# Tuning a minibinder against a GntR family transcriptional regulator

The starting design was an 80-residue minibinder against a GntR family transcriptional regulator from Bacillota. All structures and binding outcomes here were computed, and none was measured.

Target: MLNRNDSVPLYVQLQNMIRDNILSGRYKQGETIPSETQMMNMYDVTRTTIRKAISNLVNEGLLMQIHGKGTLVCLREMKQNIWNFSGFTDSIRKKNETPVSHVLEKQIVVENKTRFLKLVRLRGMKRETNTLWLTIDTSYIPLSLFPGIDRYDFAEQSLYNVMNRQYNKIPQKATLGIYPIIGDSRTKQLFGYEADIPLIMAKGEVFDEKGVETEKVEVIYGPNVEFKVATYV

Starting design: MRISAAEIAYIVARHFADDGDEIEDVTVRFYPDGSVEVRFRARDLDDPDDEYVVTAHVRRERVGDGMYAKAEIERRRIRR

Co-folded model of the target and the binder:
């Protein structure tokens, strides 16, 4: 319940209450939260207070306002597991699962008079009975730094291994933004799901040891990505 | 669904290791400013002398139309 005598502004209190409902699962991923009018009545606050709290949560990436559908929770549902020191390393996957890549696009594009290889890959794990698709990776690779790289088969070879072994250029640093996105018909088809759910996208630039930009990258993480992470505190 | 900053740091860091590489020694560090660092070692099974460390530092940021977090990733070779 809101405390009007608190030094913390009402919109911050409301923002924290909504965030806690999202993180606890009371508001489930893909659900709409109550309308602005419903919240005004529930909390006895002005529409301006509600809008400010919602706007901040949209900017945090926890909510997404969708025309005609309302305000959706867009935090991807994942297991809340205690991190352990053995981490996410899982050698069992290597016994019955192998990495697989499928090249969806491979073409030369020109942006601002610079030629890039645009490479779109669907990446996953091949199992005995099926293939589990995990990510869609889009890479823009400058041909001035990697002449002839478009000749390699990136369903068979790792991009970074080719960059390293054939061009002596390895990714050393990257700066990525992390965004919630709503999946579209393409992600639904490729990852094999139907619901309107938020996904995670990482987007940014990759640099070599000299600070030269070697790649612009966008990775969409599908709903099949699972992880357990252990921490020491 | 909930995803922590540490989980975000791991998945983006994992992108900078090859799918077939062996991942070891995953650690997480929490900083007073609320940011999180994930670090692990990786070894190329096709070239066992090619070992590297991946580190991802993630902080929450509001950028434009709802960027959720910003990650700075570094991959550093240990052996050849």
């Amino acid at each position: 319940m809101l405390n009007r005598n608190d030094s913390v502004p009402l919109y911050v209190q409301l923002q924290n209450m909504i965030r806690d409902n999202i993180l606890s699962g009371r508001y489930k991923q893909g659900e709409t939260i109550p309308s602005e009018t419903q919240m005004m009545n529930m909390y006895d606050v002005t529409r301006t207070t509600i809008r400010k709290a919602i706007s901040n949560l949209v900017n945090e990436g926890l909510l997404m306002q969708i025309h005609g559908k309302g305000t959706l929770v867009c935090l991807r549902e994942m297991k809340q597991n205690i991190w352990n020191f053995s981490g996410f390393t899982d050698s069992i996957r290597k016994k019955n699962e192998t990495p697989v890549s499928h090249v969806l696009e491979k073409q030369i594009v020109v942006e601002n008079k610079t030629r890039f290889l645009k490479l779109v890959r669907l990446r996953g794990m091949k199992r005995e009975t099926n293939t589990l698709w995990l990510t869609i990776d889009t890479s823009y690779i400058p041909l001035s730094l990697f002449p002839g790289i478009d000749r390699y088969d990136f369903a068979e070879q790792s991009l970074y291994n080719v960059m390293n072994r054939q061009y002596n250029k390895i990714p050393q640093k990257a700066t990525l933004g992390i965004y919630p996105i709503i999946g579209d018909s393409r992600t639904k088809q490729l990852f094999g799901y139907e619901a309107d759910i938020p996904l995670i996208m990482a987007k940014g630039e990759v640099f070599d040891e000299k600070g030269v930009e070697t790649e612009k990258v966008e990775v969409i993480y599908g709903p099949n990505v699972e992880f357990k992470v252990a921490t020491y505190v | 669904m909930r995803i922590s900053a540490a989980e975000i740091a791991y998945i983006v860091a994992r992108h900078f290791a090859d799918d077939g590489d062996e991942i070891e020694d995953v650690t997480v560090r929490f900083y007073p400013d609320g940011s999180v660092e994930v670090r692990f070692r990786a070894r190329d099974l096709d070239d066992p002398d090619d070992e590297y460390v991946v580190t991802a530092h993630v902080r929450r940021e509001r950028v434009g139309d709802g960027m959720y977090a910003k990650a700075e990733i570094e991959r550093r070779r240990i052996r050849r």

The binder's fifth strand, from Y68 to R75, paired through backbone hydrogen bonds with target I178, L176, A174 and Q172. Its first helix laid I8, I11, V12 and F16 on a largely hydrophobic surface that included target I178, F227, L176 and Y160. Binder D19 formed a salt bridge with target R123.

Each mutant was compared with the parent sequence, meaning the best design up to that point.

## M67P

With M67P in place, the binder was predicted to bind about as well as the parent sequence, which was kept. The pose shifted, but proline rested on target G177 and Y179 as methionine had, suggesting that this loop position did not need a long side chain.

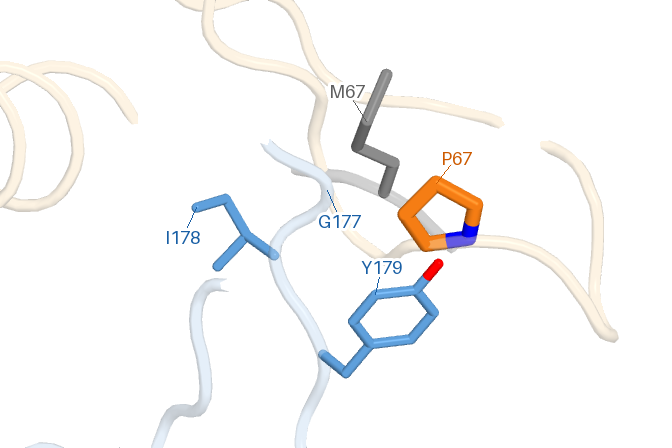
M67P beside target G177, I178 and Y179, with the old side chain gray, the new one orange and target residues blue. Each close-up shows one of several predicted models, with close polar atoms joined by dashes; a bond that most other predictions lack is treated as absent in the text.

## I3V and E7P

The I3V/E7P mutant had similar predicted affinity and was not retained. Shortening loop residue 3 removed its contact with target I200 and most of that with F227. In the helix, P7 kept glutamate's contact with target F227 and added V229, possibly offsetting the loss.

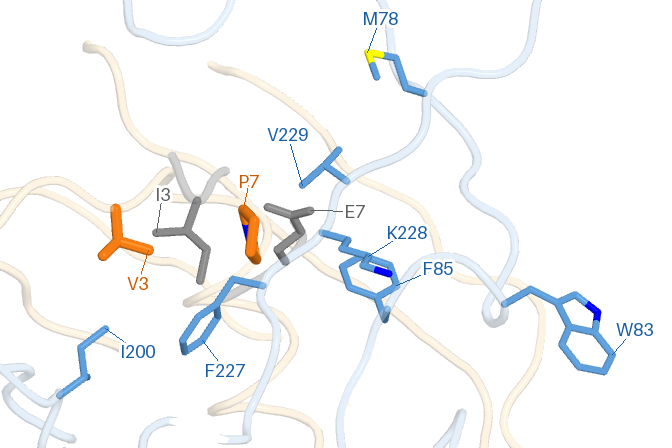
I3V and E7P near target I200, F227 and V229.

## F30H

The F30H mutant was predicted to associate more readily and became the parent sequence. On the second strand, phenylalanine had lain against target T231, whereas histidine only grazed target E60. The pose shifted and binder Y68 reached target P180, so the benefit may have come from repositioning. Histidine's own contacts did not explain it.

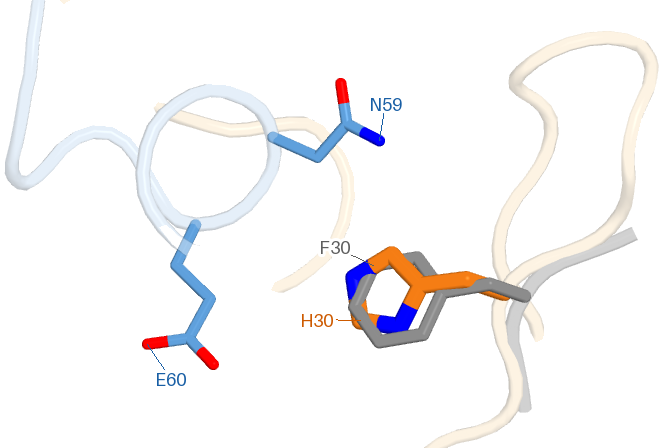
F30H near target N59 and E60, with the old binder superimposed on the new pose.

## E7Y and D19Q

With E7Y and D19Q, modelled binding stayed about the same, and neither was kept. Y7 still touched target F227, adding V229 and a hydrogen bond to the V225 backbone. In the loop, neutral Q19 traded the salt bridge with target R123 for a hydrogen bond to the G124 backbone. Gains and losses may have cancelled.

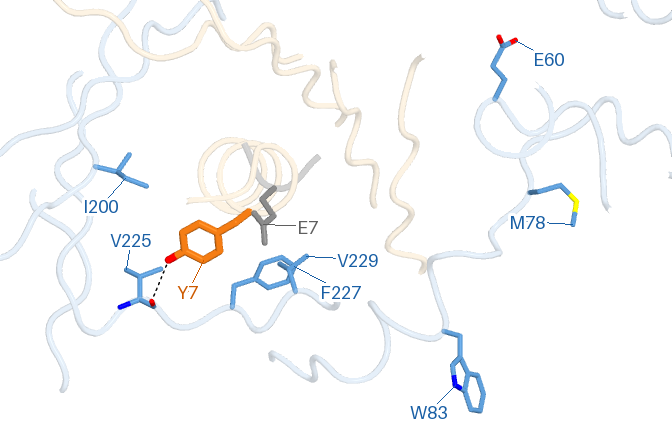
E7Y near target V225, F227 and V229.

## I23N and A71S

Predicted affinity for I23N/A71S was far lower, so the parent sequence stood. On the first strand, residue 23 lost a marginal contact with target D90. S71 kept the strand pairing with target L176 and added a hydrogen bond to that backbone, but the pose shifted and binder E72 let go of target T175. Both changes made a nonpolar side chain polar, and either could have disturbed packing.

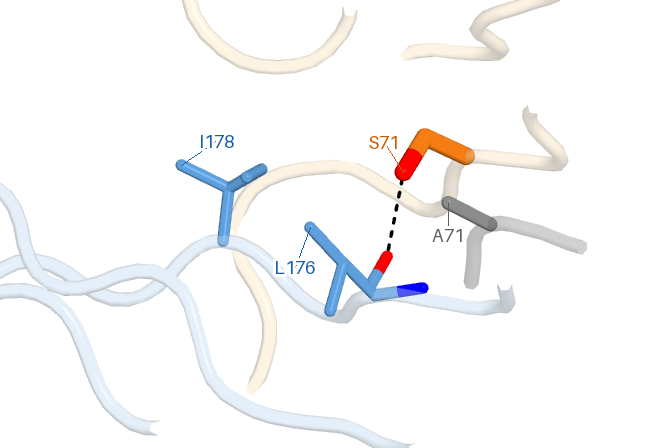
A71S beside target L176 and I178.

## E7K and H15L

The E7K/H15L mutant was expected to associate more readily, and both helix changes were carried forward. K7 added target V229 to the F227 contact, as proline and tyrosine had in mutants that gained nothing. H15 had touched target V219 and hydrogen-bonded to D137, while L15 settled on target V217. Binder F16 also picked up target P171, Q172 and K173. Leucine plausibly suited this valine-rich patch, although neither change was tested alone.

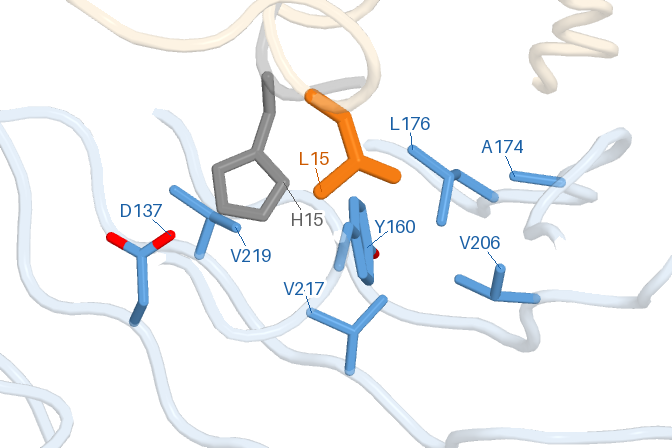
H15L among target D137, Y160, V217 and V219.

## I11H and Y68L

With I11H and Y68L in place, the binder was predicted to bind better, making this the new parent sequence. Helix residue 11 gave up target Y221 but stayed against V225 and F227. Histidine also hydrogen-bonded to the target's E226 backbone, which an isoleucine side chain cannot do. L68 preserved the strand pairing and the contact with target P180 while adding Y179. Nearby, binder S4 gained a backbone hydrogen bond with target F227. Either change, or both, could have been responsible.

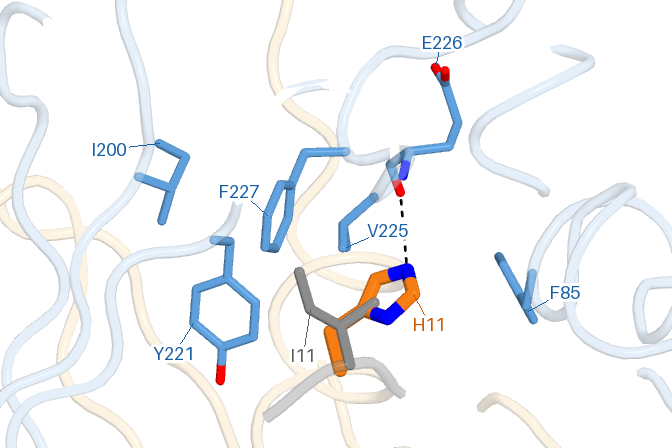
I11H among target Y221, V225, E226 and F227.

## I3V and M67P

The I3V/M67P mutant showed similar computed affinity and was set aside. Residue 3 moved from target I200 to F227, and P67 added target I178 to methionine's contacts. Both loop positions again seemed tolerant.

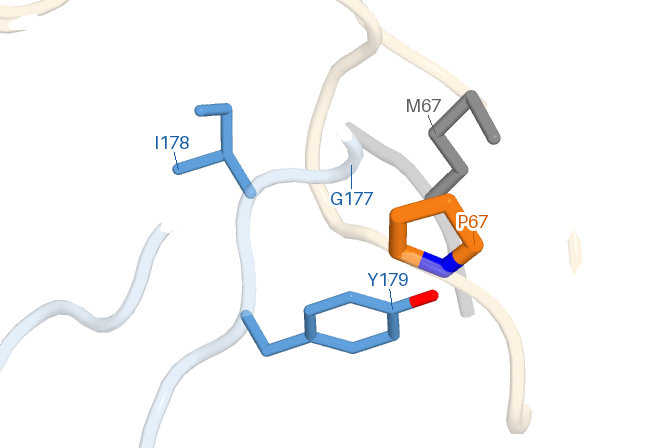
M67P alongside target G177, I178 and Y179.

## D18A and K70Q

The D18A/K70Q mutant was predicted to associate as readily as the parent sequence, which stayed. Before and after, loop residue 18 only skimmed target S158, and strand residue 70 hardly reached target T175 and L176. There was probably little to lose at either position.

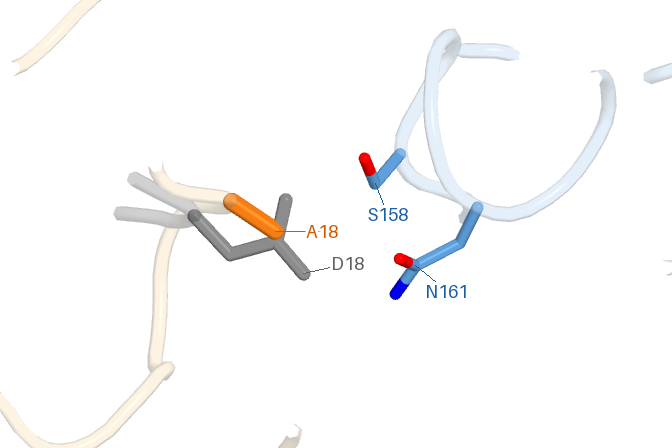
D18A near target S158 and N161.

## I8A and G66F

With I8A and G66F, predicted binding was about the same, and the pair was dropped. In the helix, alanine lost isoleucine's contact with target I178 but kept F227. Despite its bulk, F66 engaged target Y179 and P180 as little as the loop glycine had. New contacts from binder M1 and I3 may have compensated for the smaller residue 8.

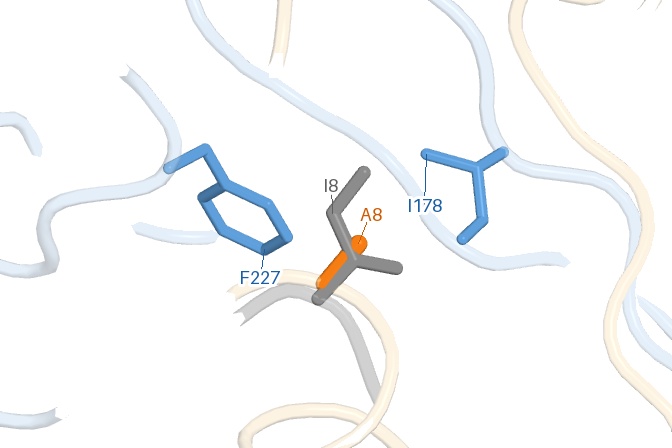
I8A with target I178 and F227.

## I8A and E22P

Modelled affinity for I8A/E22P was similar, leaving the parent sequence unchanged. A8 again lost target I178, while binder M1 again gained target P198 and I200. Residue 22, on the first strand, had no lasting target contact in either form.

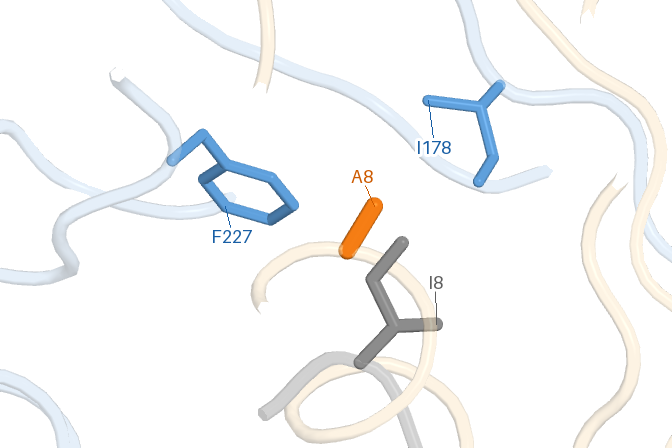
I8A near target I178 and F227.

## E22P and R75L

The E22P/R75L mutant was expected to associate about as readily and was not adopted. P22 remained off the interface. Binder L75 made the same backbone hydrogen bond with target Q172 as arginine had, which likely explains why the side chain mattered little.

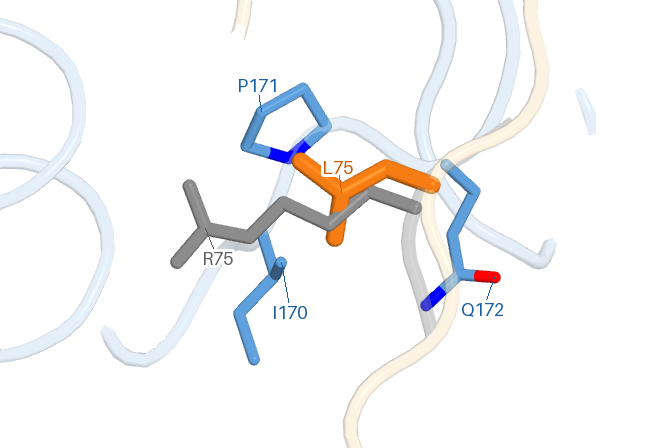
R75L beside target I170, P171 and Q172.

## I8M and I73F

With I8M and I73F in place, the binder was predicted to bind far worse, and both were discarded. M8 touched the same target residues as isoleucine. F73 kept its strand pairing with target A174, but left L176 and spread onto Q172 and K173, while binder F16 lost target P171 and Q172. The new ring may have crowded binder F16, though a cost from methionine could not be excluded.

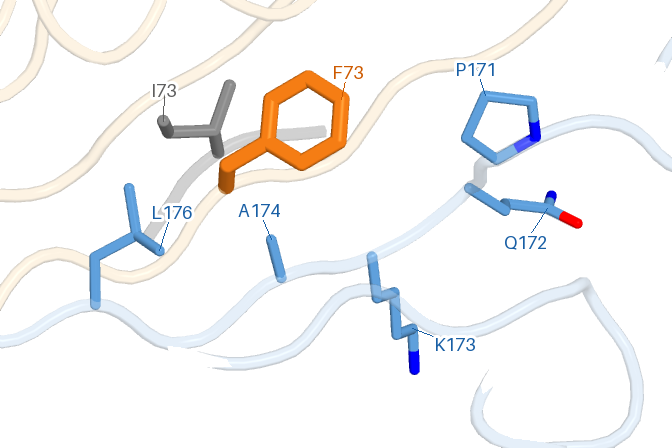
I73F near target Q172, K173, A174 and L176.

## M1R and K7R

The M1R/K7R mutant had similar predicted affinity and was not kept. The N-terminal residue lost target K228. R7 stayed on target F227 and reached F88, but gave up lysine's contacts with F85 and E226 and its hydrogen bonds to the N84 and K228 backbones. The contacts did not explain why this cost so little.

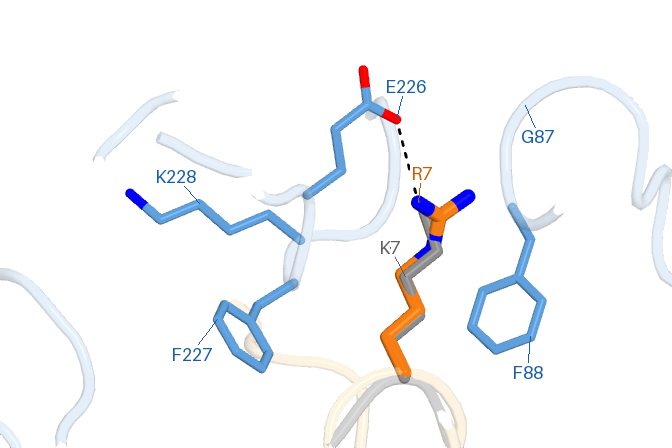
K7R near target F88, E226, F227 and K228, with the old binder superimposed on the new pose.

## F16V and P32L

The F16V/P32L mutant was predicted to associate less readily, so the parent sequence remained. Binder F16 had nestled among target Y160, P171 to A174, and V206, a site that valine scarcely reached. Loop residue 32 lost only a faint contact with target L23. Underfilling the site seemed the likelier cause, although replacing proline might also have altered the loop.

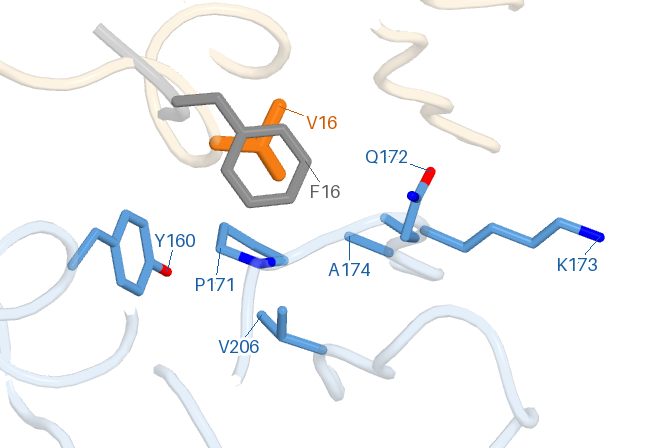
F16V among target Y160, P171, A174 and V206.

## L15R and F16L

With L15R and F16L, computed binding was about the same, and neither was carried forward. R15 moved from target V217 to V219, formed salt bridges with D137 and E215, and hydrogen-bonded to S139 and Y160. It also sat near target R121 and R123, whose like charges may have offset those gains. L16 kept target K173, A174 and V206, preserving more of phenylalanine's packing than valine had.

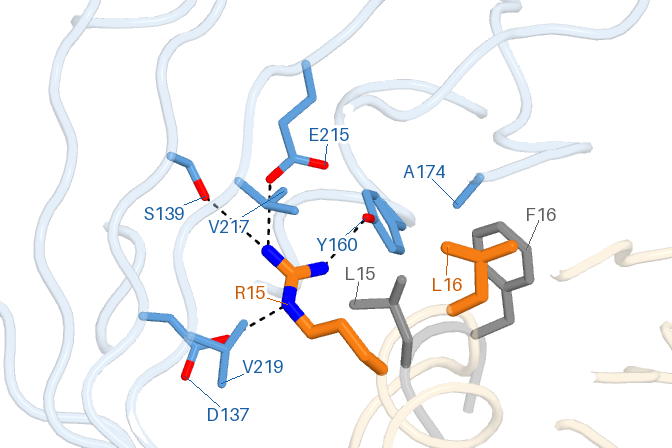
L15R and F16L near target D137, Y160, A174, E215 and V219.

## K70Y

Predicted affinity for K70Y was similar, and the parent sequence stood. Tyrosine leaned on target T175, which lysine had only brushed, but binder E72 lost its hydrogen bond and packing there. One strand residue apparently took over from another.

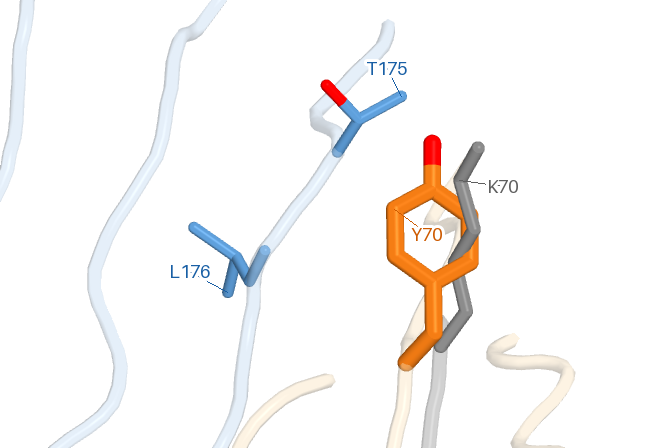
K70Y beside target T175 and L176.

## D18E and R39M

The D18E/R39M mutant was modelled as associating about as readily and was not retained. The longer E18 reached target S158 with a hydrogen bond, while M39, on the third strand, lost arginine's salt bridge with target E77. These effects may have been small or offsetting.

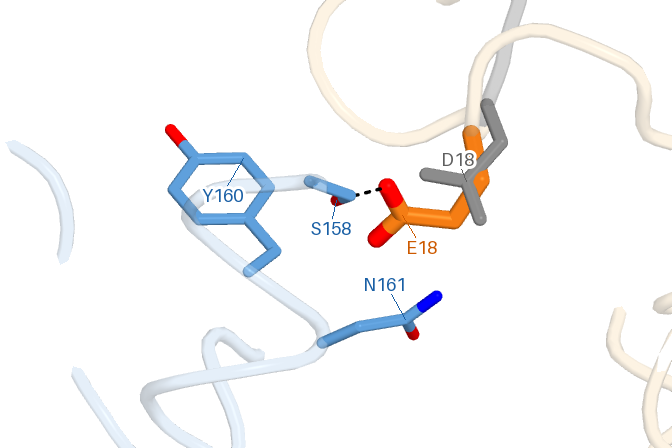
D18E near target S158, Y160 and N161.

## The best design and what this target wants

Best design: MRISAAKIAYHVARLFADDGDEIEDVTVRHYPDGSVEVRFRARDLDDPDDEYVVTAHVRRERVGDGMLAKAEIERRRIRR

It carried E7K, I11H, H15L, F30H and Y68L, and was predicted to bind far better than the starting design, with a confidently modelled interface.

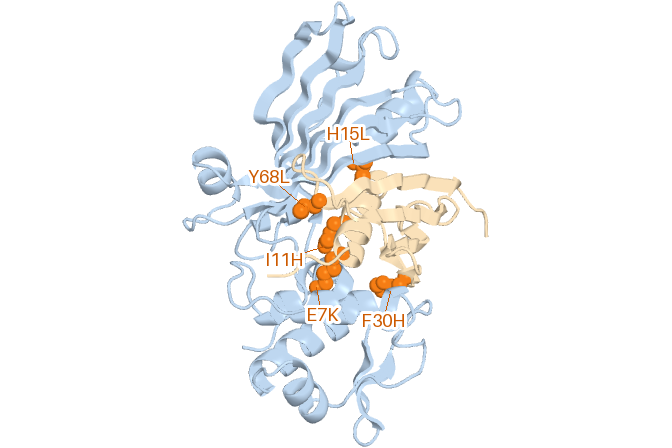
The final complex, with the target pale blue, the binder pale orange and the changed side chains as orange spheres.

The predictions favored a binder strand, residues 68 to 75, paired along target Q172 to I178, with a helix covering the neighboring hydrophobic surface. On the strand, they favored compact nonpolar side chains: L68, A71 and I73. On the helix, they favored a large hydrophobic residue at 16, with leucine at 15, and K7 and H11 packing around target F227 while hydrogen-bonding to nearby backbone. Histidine at 30 was the only improvement isolated by a single change. In the final model it hydrogen-bonded to the target's E60 backbone and lay against target L62 and L75.

The predictions argued against serine at 71, an aromatic ring at 73 and valine at 16, with the caveat that their companion changes (I23N, I8M and P32L, respectively) could have contributed. Substitutions at binder positions 3, 18, 22, 67, 70 and 75 appeared tolerated but brought no predicted gain.